Designing a minibinder against a Rhodobacterales DUF4325 domain-containing protein

Target sequence: MTKIDLVRLTKNKVRMLTGQIRGVESRALYSLDELEASGSPIQICAPESLEAITTSFVQGFLGATVYERGDEAVDALYDFSLLPKTLEDDFRVGIERLKLHSAARRRESP

Starting binder sequence: RIRRFIRIFREYARSGEFRLLTADELDEFIDSHFNLARRRGIALSRSVRRYLRRIAYRIYREANQ

Here is the predicted structure of the unmutated complex.
Amino acid sequence: MTKIDLVRLTKNKVRMLTGQIRGVESRALYSLDELEASGSPIQICAPESLEAITTSFVQGFLGATVYERGDEAVDALYDFSLLPKTLEDDFRVGIERLKLHSAARRRESP
Amino acid sequence: RIRRFIRIFREYARSGEFRLLTADELDEFIDSHFNLARRRGIALSRSVRRYLRRIAYRIYREANQ
């Protein structure tokens, strides 16, 4: 069980995580590709000062998880239960959008 | 409460987080802040929302010159 804390992304200034490029950079910061490959569940926690996470951030942060490992991979690999309800909901909205994009990409293969 | 919200919005905008955003992502940032205000019971009038959007776009253009 690996725990990652989003406090490293806020630097005591940021109350909202936004931007797809920022999401990709944050994924690299926590080495999520490697953690996911290990197979151990990943717990996410956040400082009280973090108040919102946008869909574009989630696309950068977890896009590769969905596109490379499948629609159910986030639920299998990640535990959001330590987050405040509002942030967990923010992640869930972004993940559902990723699943829709992933399904559309699979249909484009003709 | 409104004044503090506006100050925090401007401080976040000036932090440089806008440099790598697309215009759609900037709109998402702005709309997410309006939603956050609503969750907190802070009523933002149409004129205040228009003002904040204008500020955010000004900072965005300056950051991406």

Every structure and binding outcome here is a computed prediction rather than a measurement.

Trial 1. Can I order the binder with Y12R/L36F without worrying about losing binding? No, predicted binding drops sharply against the reference, the best design so far, which here is the starting binder. In the reference, Y12 on the first helix rests against target V14 and M16 and hydrogen-bonds to the M16 backbone, while L36 on the second helix touches target E51. The variant has no reliable bound model. Repulsion between the new arginine and target R15 is plausible, but the bulkier F36 could also be responsible.

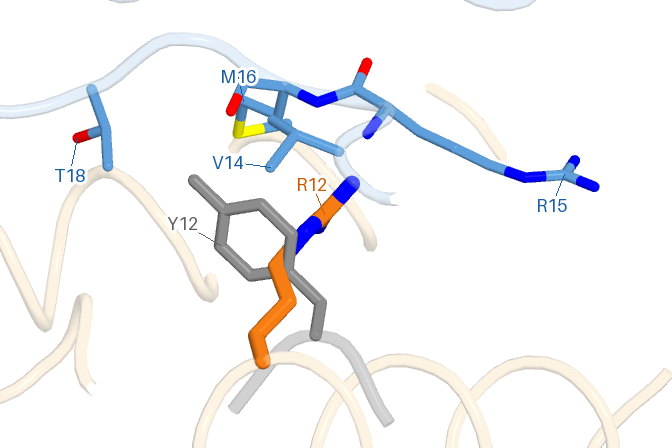
Y12R overlaid on the reference pose near target V14, R15 and M16, with the old side chain gray, the new one orange and target residues blue. These views use one predicted model apiece and draw its polar contacts as dashes; the discussion ignores those that don't recur across predictions.

Trial 2. What happens to binding in the Y12E/L36I variant? It likely goes up, and this variant becomes the reference. Binder E12 keeps the contact with target V14 and now lies against target R15, forming a salt bridge and a hydrogen bond to its backbone. I36 touches target E51 as leucine did. The new charge pair is an appealing explanation, though the two substitutions are not tested separately.

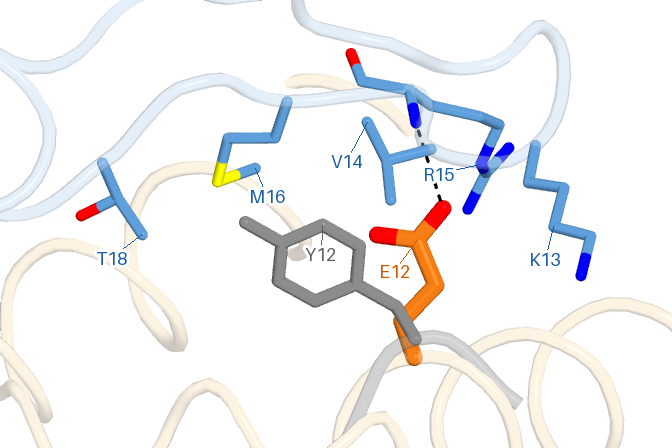
Y12E beside target V14, R15 and M16.

Trial 3. Is it correct to say that L20I/R39N outperforms the reference in binding the target? No, it is predicted to underperform badly, with no trustworthy placement on the target. In the reference, L20 in the binder's loop leans on target R22, and R39 on the second helix hydrogen-bonds to the backbone of target E51. Asparagine may be too short to make that bond, or isoleucine's branching may constrain the loop.

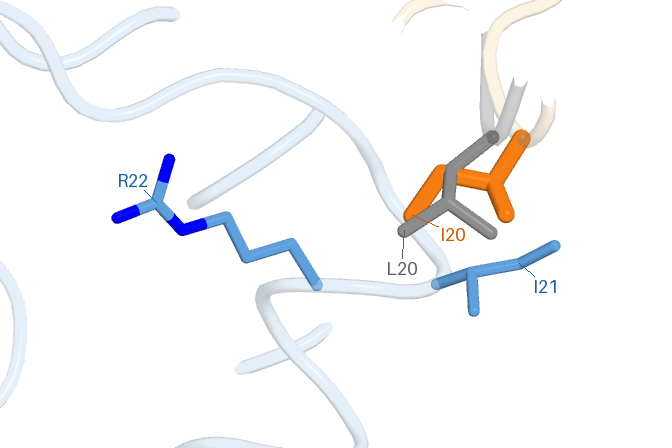
L20I beside target I21 and R22.

Trial 4. Can I order E25Q/F29A and expect to keep binding? No, it likely falls steeply, and the bound arrangement becomes uncertain. Both positions lie on the binder's second helix. E25 sits against target G19 and S56 and hydrogen-bonds to the backbone of target Q20, while F29 covers target M16. Glutamine removes a charge that can strengthen such a bond, and alanine removes the ring, so either loss could matter.

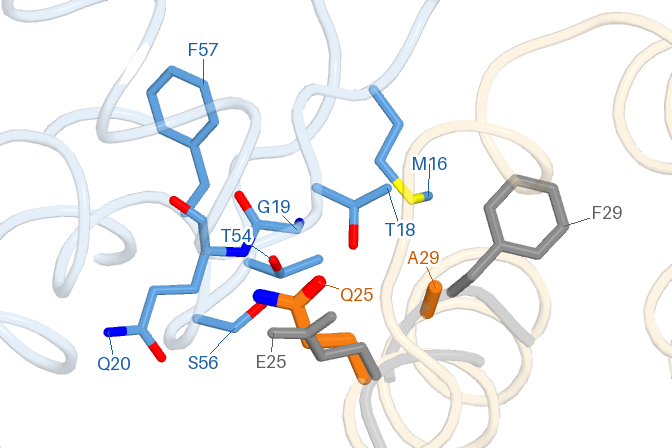
E25Q/F29A overlaid on the reference pose near target M16, G19, Q20 and S56.

Trial 5. What happens to binding with E28Q/I36H? It likely goes far down, leaving no dependable model of the complex. Binder E28 normally hydrogen-bonds to target T54 and S56, including the S56 backbone. A carboxylate suits this cluster of hydrogen-bond donors, and a neutral amide may hold it less well. Histidine also puts a polar ring where I36 meets target E51, so the cause remains open.

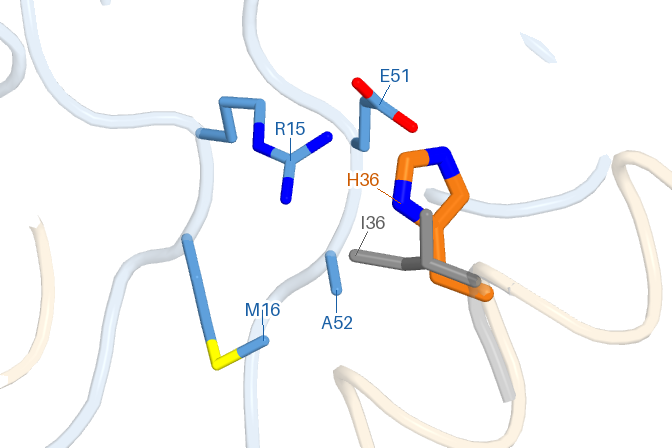
I36H overlaid on the reference pose near target M16, E51 and A52.

Trial 6. Does L21H/R40D outperform the reference? No, it is expected to bind less well. In the binder's loop, position 21 trades contact with target T18 for target I21. On the second helix, R40 pairs with target E51 but lies near the like-charged target R15; D40 reverses this, pairing with R15 while sitting close to E51. The swap seems only to move the repulsion. Binder F18 gains contacts, but E12 no longer rests on target R15, nor E25 on target G19.

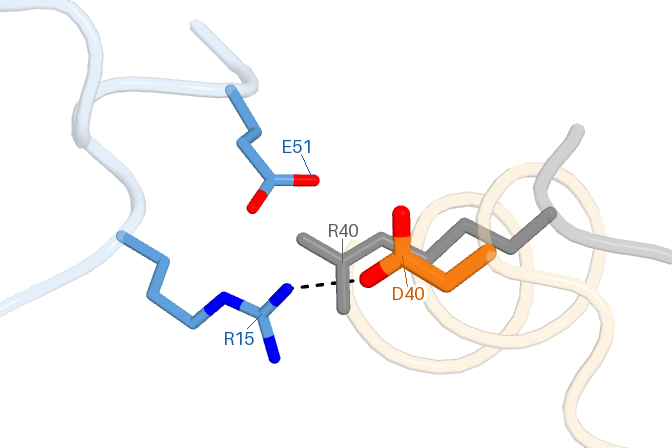
R40D with target R15 and E51.

Trial 7. Can I order F29Y/S32D without putting binding at risk? No, a large drop is predicted, and the binder finds no convincing position. F29 and S32 both touch target M16 in the reference. The substitutions bring a hydroxyl and a negative charge to that nonpolar side chain, and burying either could be costly.

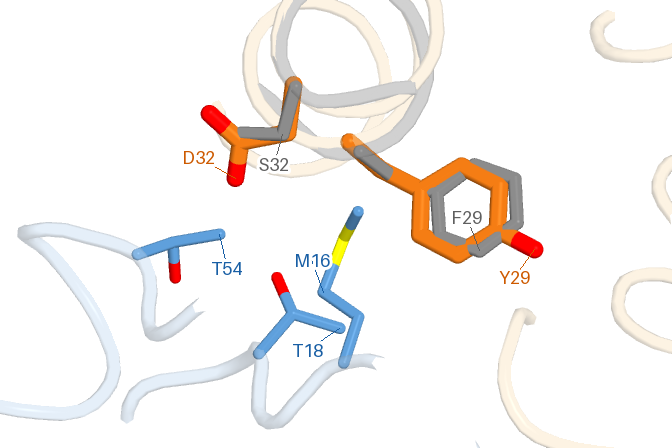
F29Y/S32D overlaid on the reference pose near target M16, T18 and T54.

Trial 8. What happens to binding in the E12N/E25Y/R39K variant? It likely goes down a long way, with no reliable complex to inspect. Asparagine cannot keep the salt bridge from binder E12 to target R15, tyrosine puts a large ring where E25 meets the target Q20 backbone, and lysine may not reproduce the bond from R39 to the target E51 backbone. Any of these could contribute.

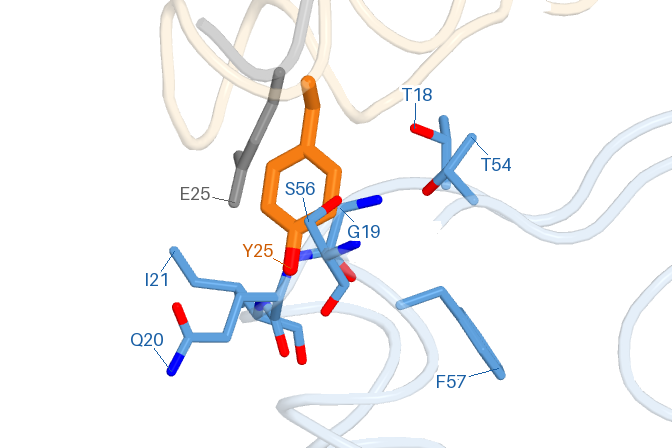
E25Y overlaid on the reference pose near target G19, Q20 and S56.

Trial 9. Is it correct that S32Y/R40N binds better than the reference? No, the prediction is weaker binding. Binder Y32 keeps serine's contact with target M16, reaches target I53 and T54, and hydrogen-bonds to target T55. N40 replaces the salt bridge to target E51 with a hydrogen bond. Meanwhile, binder L21 loses target T18 and E25 loses target G19. The large ring may shift the binder, so added contacts need not mean a better fit.

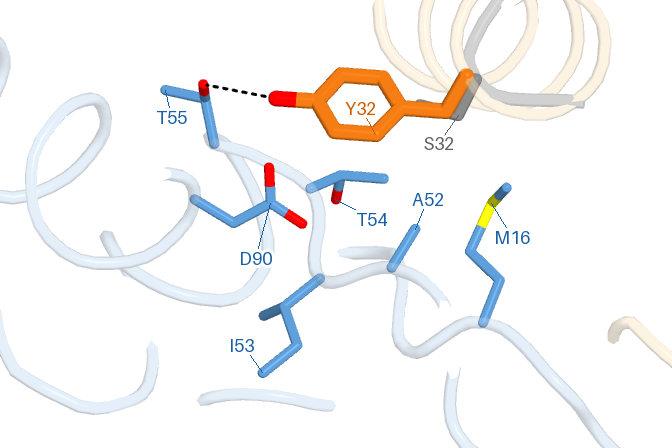
S32Y beside target M16, I53, T54 and T55.

Trial 10. Can I order E25K/R40N without worrying about binding? No, it likely drops heavily, and no credible bound model emerges. Lysine cannot accept a hydrogen bond from the target Q20 backbone as binder E25 can. N40 gives up the salt bridge to target E51, but it was compatible with a bound model in trial 9, which makes the charge reversal at 25 the stronger suspect.

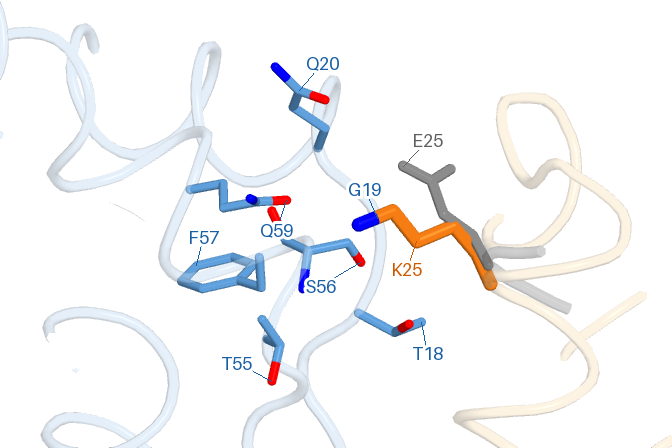
E25K overlaid on the reference pose near target G19, Q20 and S56.

Trial 11. What happens to binding with L20G/S32A? It likely rises, making this the new reference. Binder G20 gives up leucine's contact with target R22 and only grazes target I21, and neighboring L21 leaves target T18. A32 touches target M16 as serine did. The contacts show no obvious gain, but alanine favors helices and suits a nonpolar neighbor, while glycine may let the loop relax.

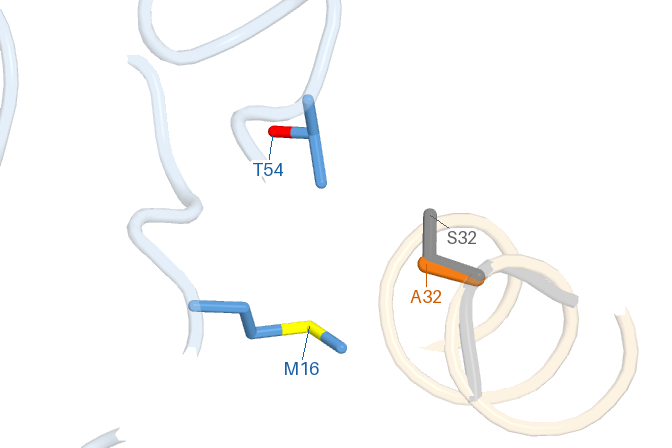
S32A beside target M16 and T54.

Trial 12. Does F5M/R10K outperform the reference in binding the target? No, it is predicted to underperform. Both positions are on the binder's first helix, and neither makes lasting contact with the target before or after. Yet binder E12 loses its contact with target V14 and a hydrogen bond to the target M16 backbone that it makes in the current reference. The effect may be indirect, through how this helix sits.

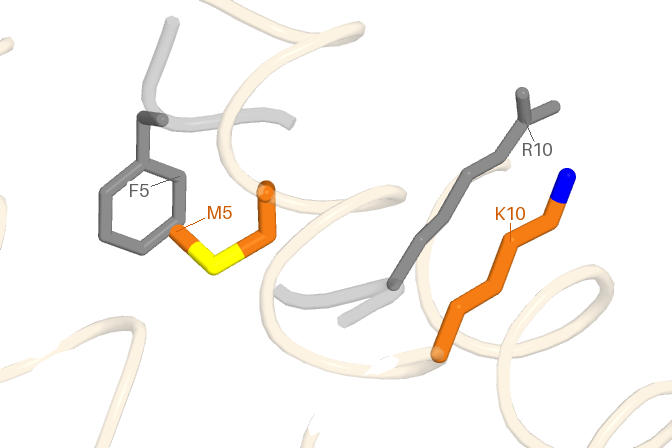
F5M/R10K with the old binder overlaid on the new pose and no target residue close enough to draw.

Trial 13. Can I order E17S/L26V/R40H without fear of losing binding? Yes, binding should improve, and all three substitutions carry forward. In the binder's loop, S17 gives up glutamate's salt bridge and only brushes target R22. Position 26 stays clear of the target. H40 rests against target E51 and hydrogen-bonds to it, without arginine's like-charge clash with target R15. That relief may help, as may new contacts from binder L21 to target G19 and from I36 to target A52, although E12 loses its bond to the target M16 backbone. No single substitution can take the credit.

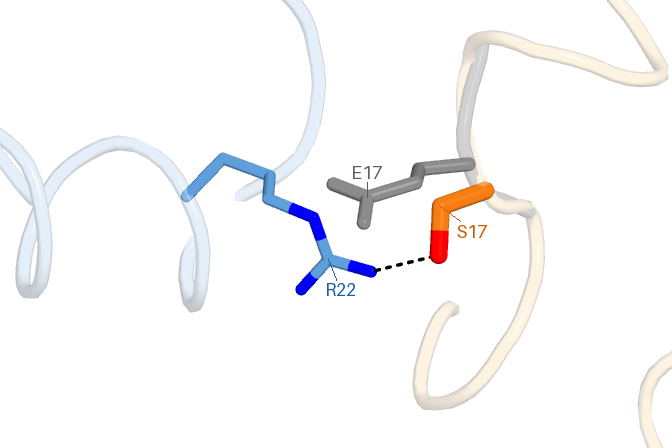
E17S beside target R22.

Trial 14. What happens to binding in the E12K/R39Y variant? It likely plummets, and the model cannot place the binder with confidence. Lysine brings a positive charge to where binder E12 lies against target R15, echoing the arginine of trial 1. Tyrosine may also forfeit the hydrogen bond from R39 to the target E51 backbone, so charge repulsion is only one candidate.

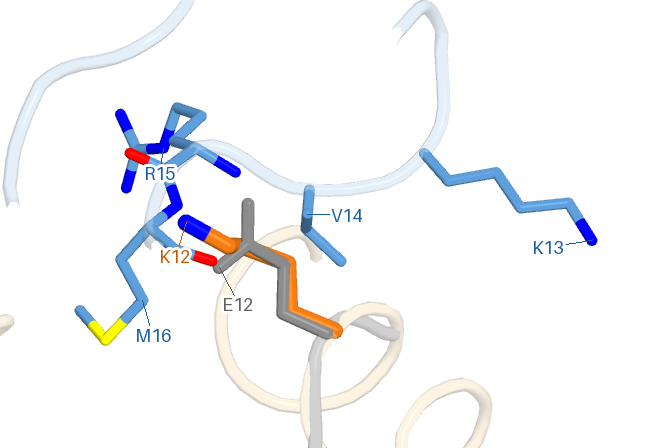
E12K overlaid on the reference pose near target V14, R15 and M16.

Trial 15. Is it correct to say that E25Q/E28Q outperforms the reference? No, it is predicted to do much worse, with no dependable bound structure. Glutamine nearly matches glutamate in size, so this mainly tests charge and hydrogen bonding. Binder E25 bonds to the target Q20 backbone and E28 to target T54 and S56. At least one of these carboxylates appears important, even though those partners are uncharged.

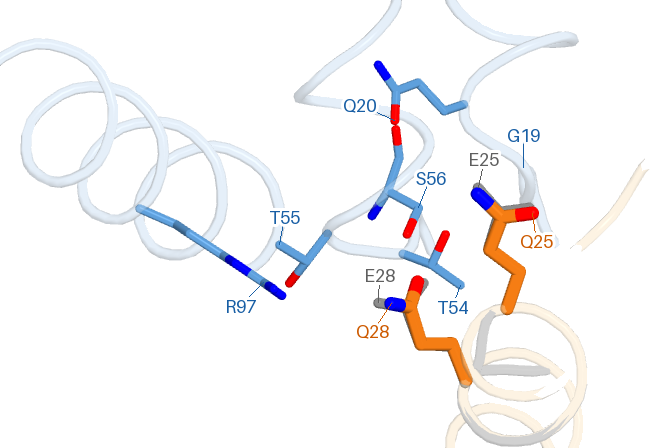
E25Q/E28Q overlaid on the reference pose near target Q20, T54 and S56.

Trial 16. Can I order H33F/F34V and expect binding to survive? Yes, it should improve, and this variant takes over as the reference. On the binder's second helix, F33 lies against target M16 as histidine did, while position 34 makes no lasting target contact in either form. Binder E12 now touches M16 and regains its bond to that backbone, F29 extends to target T18, and A32 loses touch with M16. A nonpolar ring probably suits the methionine better, though V34 could help indirectly.

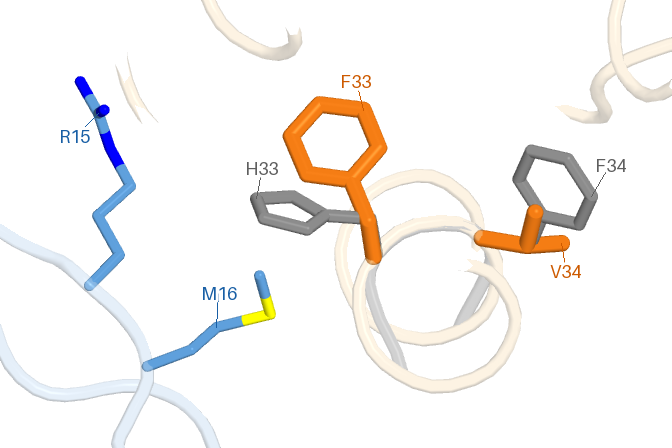
H33F/F34V with target R15 and M16.

Trial 17. What happens to binding with R19Q/F29E? It likely goes down sharply, and the complex can no longer be modelled reliably. R19 in the binder's loop hydrogen-bonds to target R22 through its own backbone, which glutamine could also do. Suspicion therefore falls more on F29E, which puts a charge where a ring covered target M16 and T18.

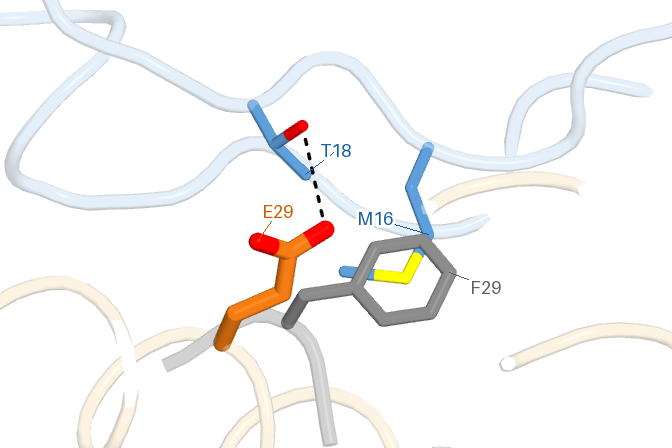
F29E overlaid on the reference pose near target M16 and T18.

The best design is the trial 16 variant, which carries Y12E/E17S/L20G/L26V/S32A/H33F/F34V/L36I/R40H. It has a confidently modelled interface and is predicted to bind far better than the starting binder.

Final binder sequence: RIRRFIRIFREEARSGSFRGLTADEVDEFIDAFVNIARRHGIALSRSVRRYLRRIAYRIYREANQ

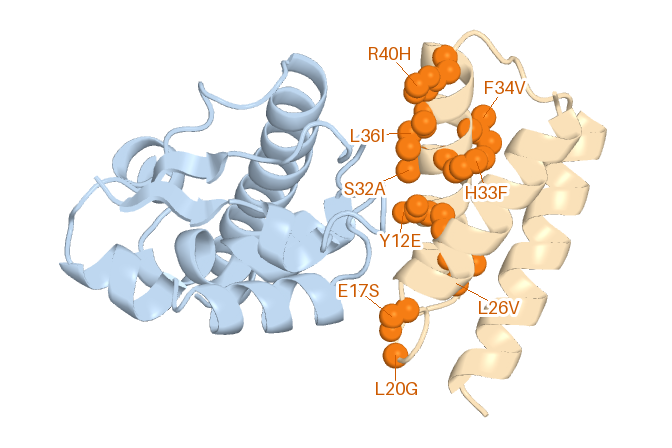
The final complex, with the target pale blue, the binder pale orange and side chains that differ from the start as orange spheres.

What does this target want from a binder? Since the substitutions came in groups, each preference is an inference. The predictions favor nonpolar cover for target M16, supplied by binder F29, F33 and I36, with a small residue such as alanine at 32. They favor glutamates at binder 25 and 28 to hydrogen-bond with the target Q20 backbone, T54 and S56, and another at 12 to pair with target R15 and bond to the adjoining backbone. Near target E51, they favor arginine at binder 39 for the backbone and histidine at 40. The binder's loop holds target R22 through the backbone of residues 17 and 19, and accepts small residues at 17 and 20.

The predictions argue against a positive charge at binder 12, replacing E25, E28 or R39, shrinking F29 or making it polar, and bulk or negative charge at 32. They also suggest care with the first helix, even at positions that do not touch the target.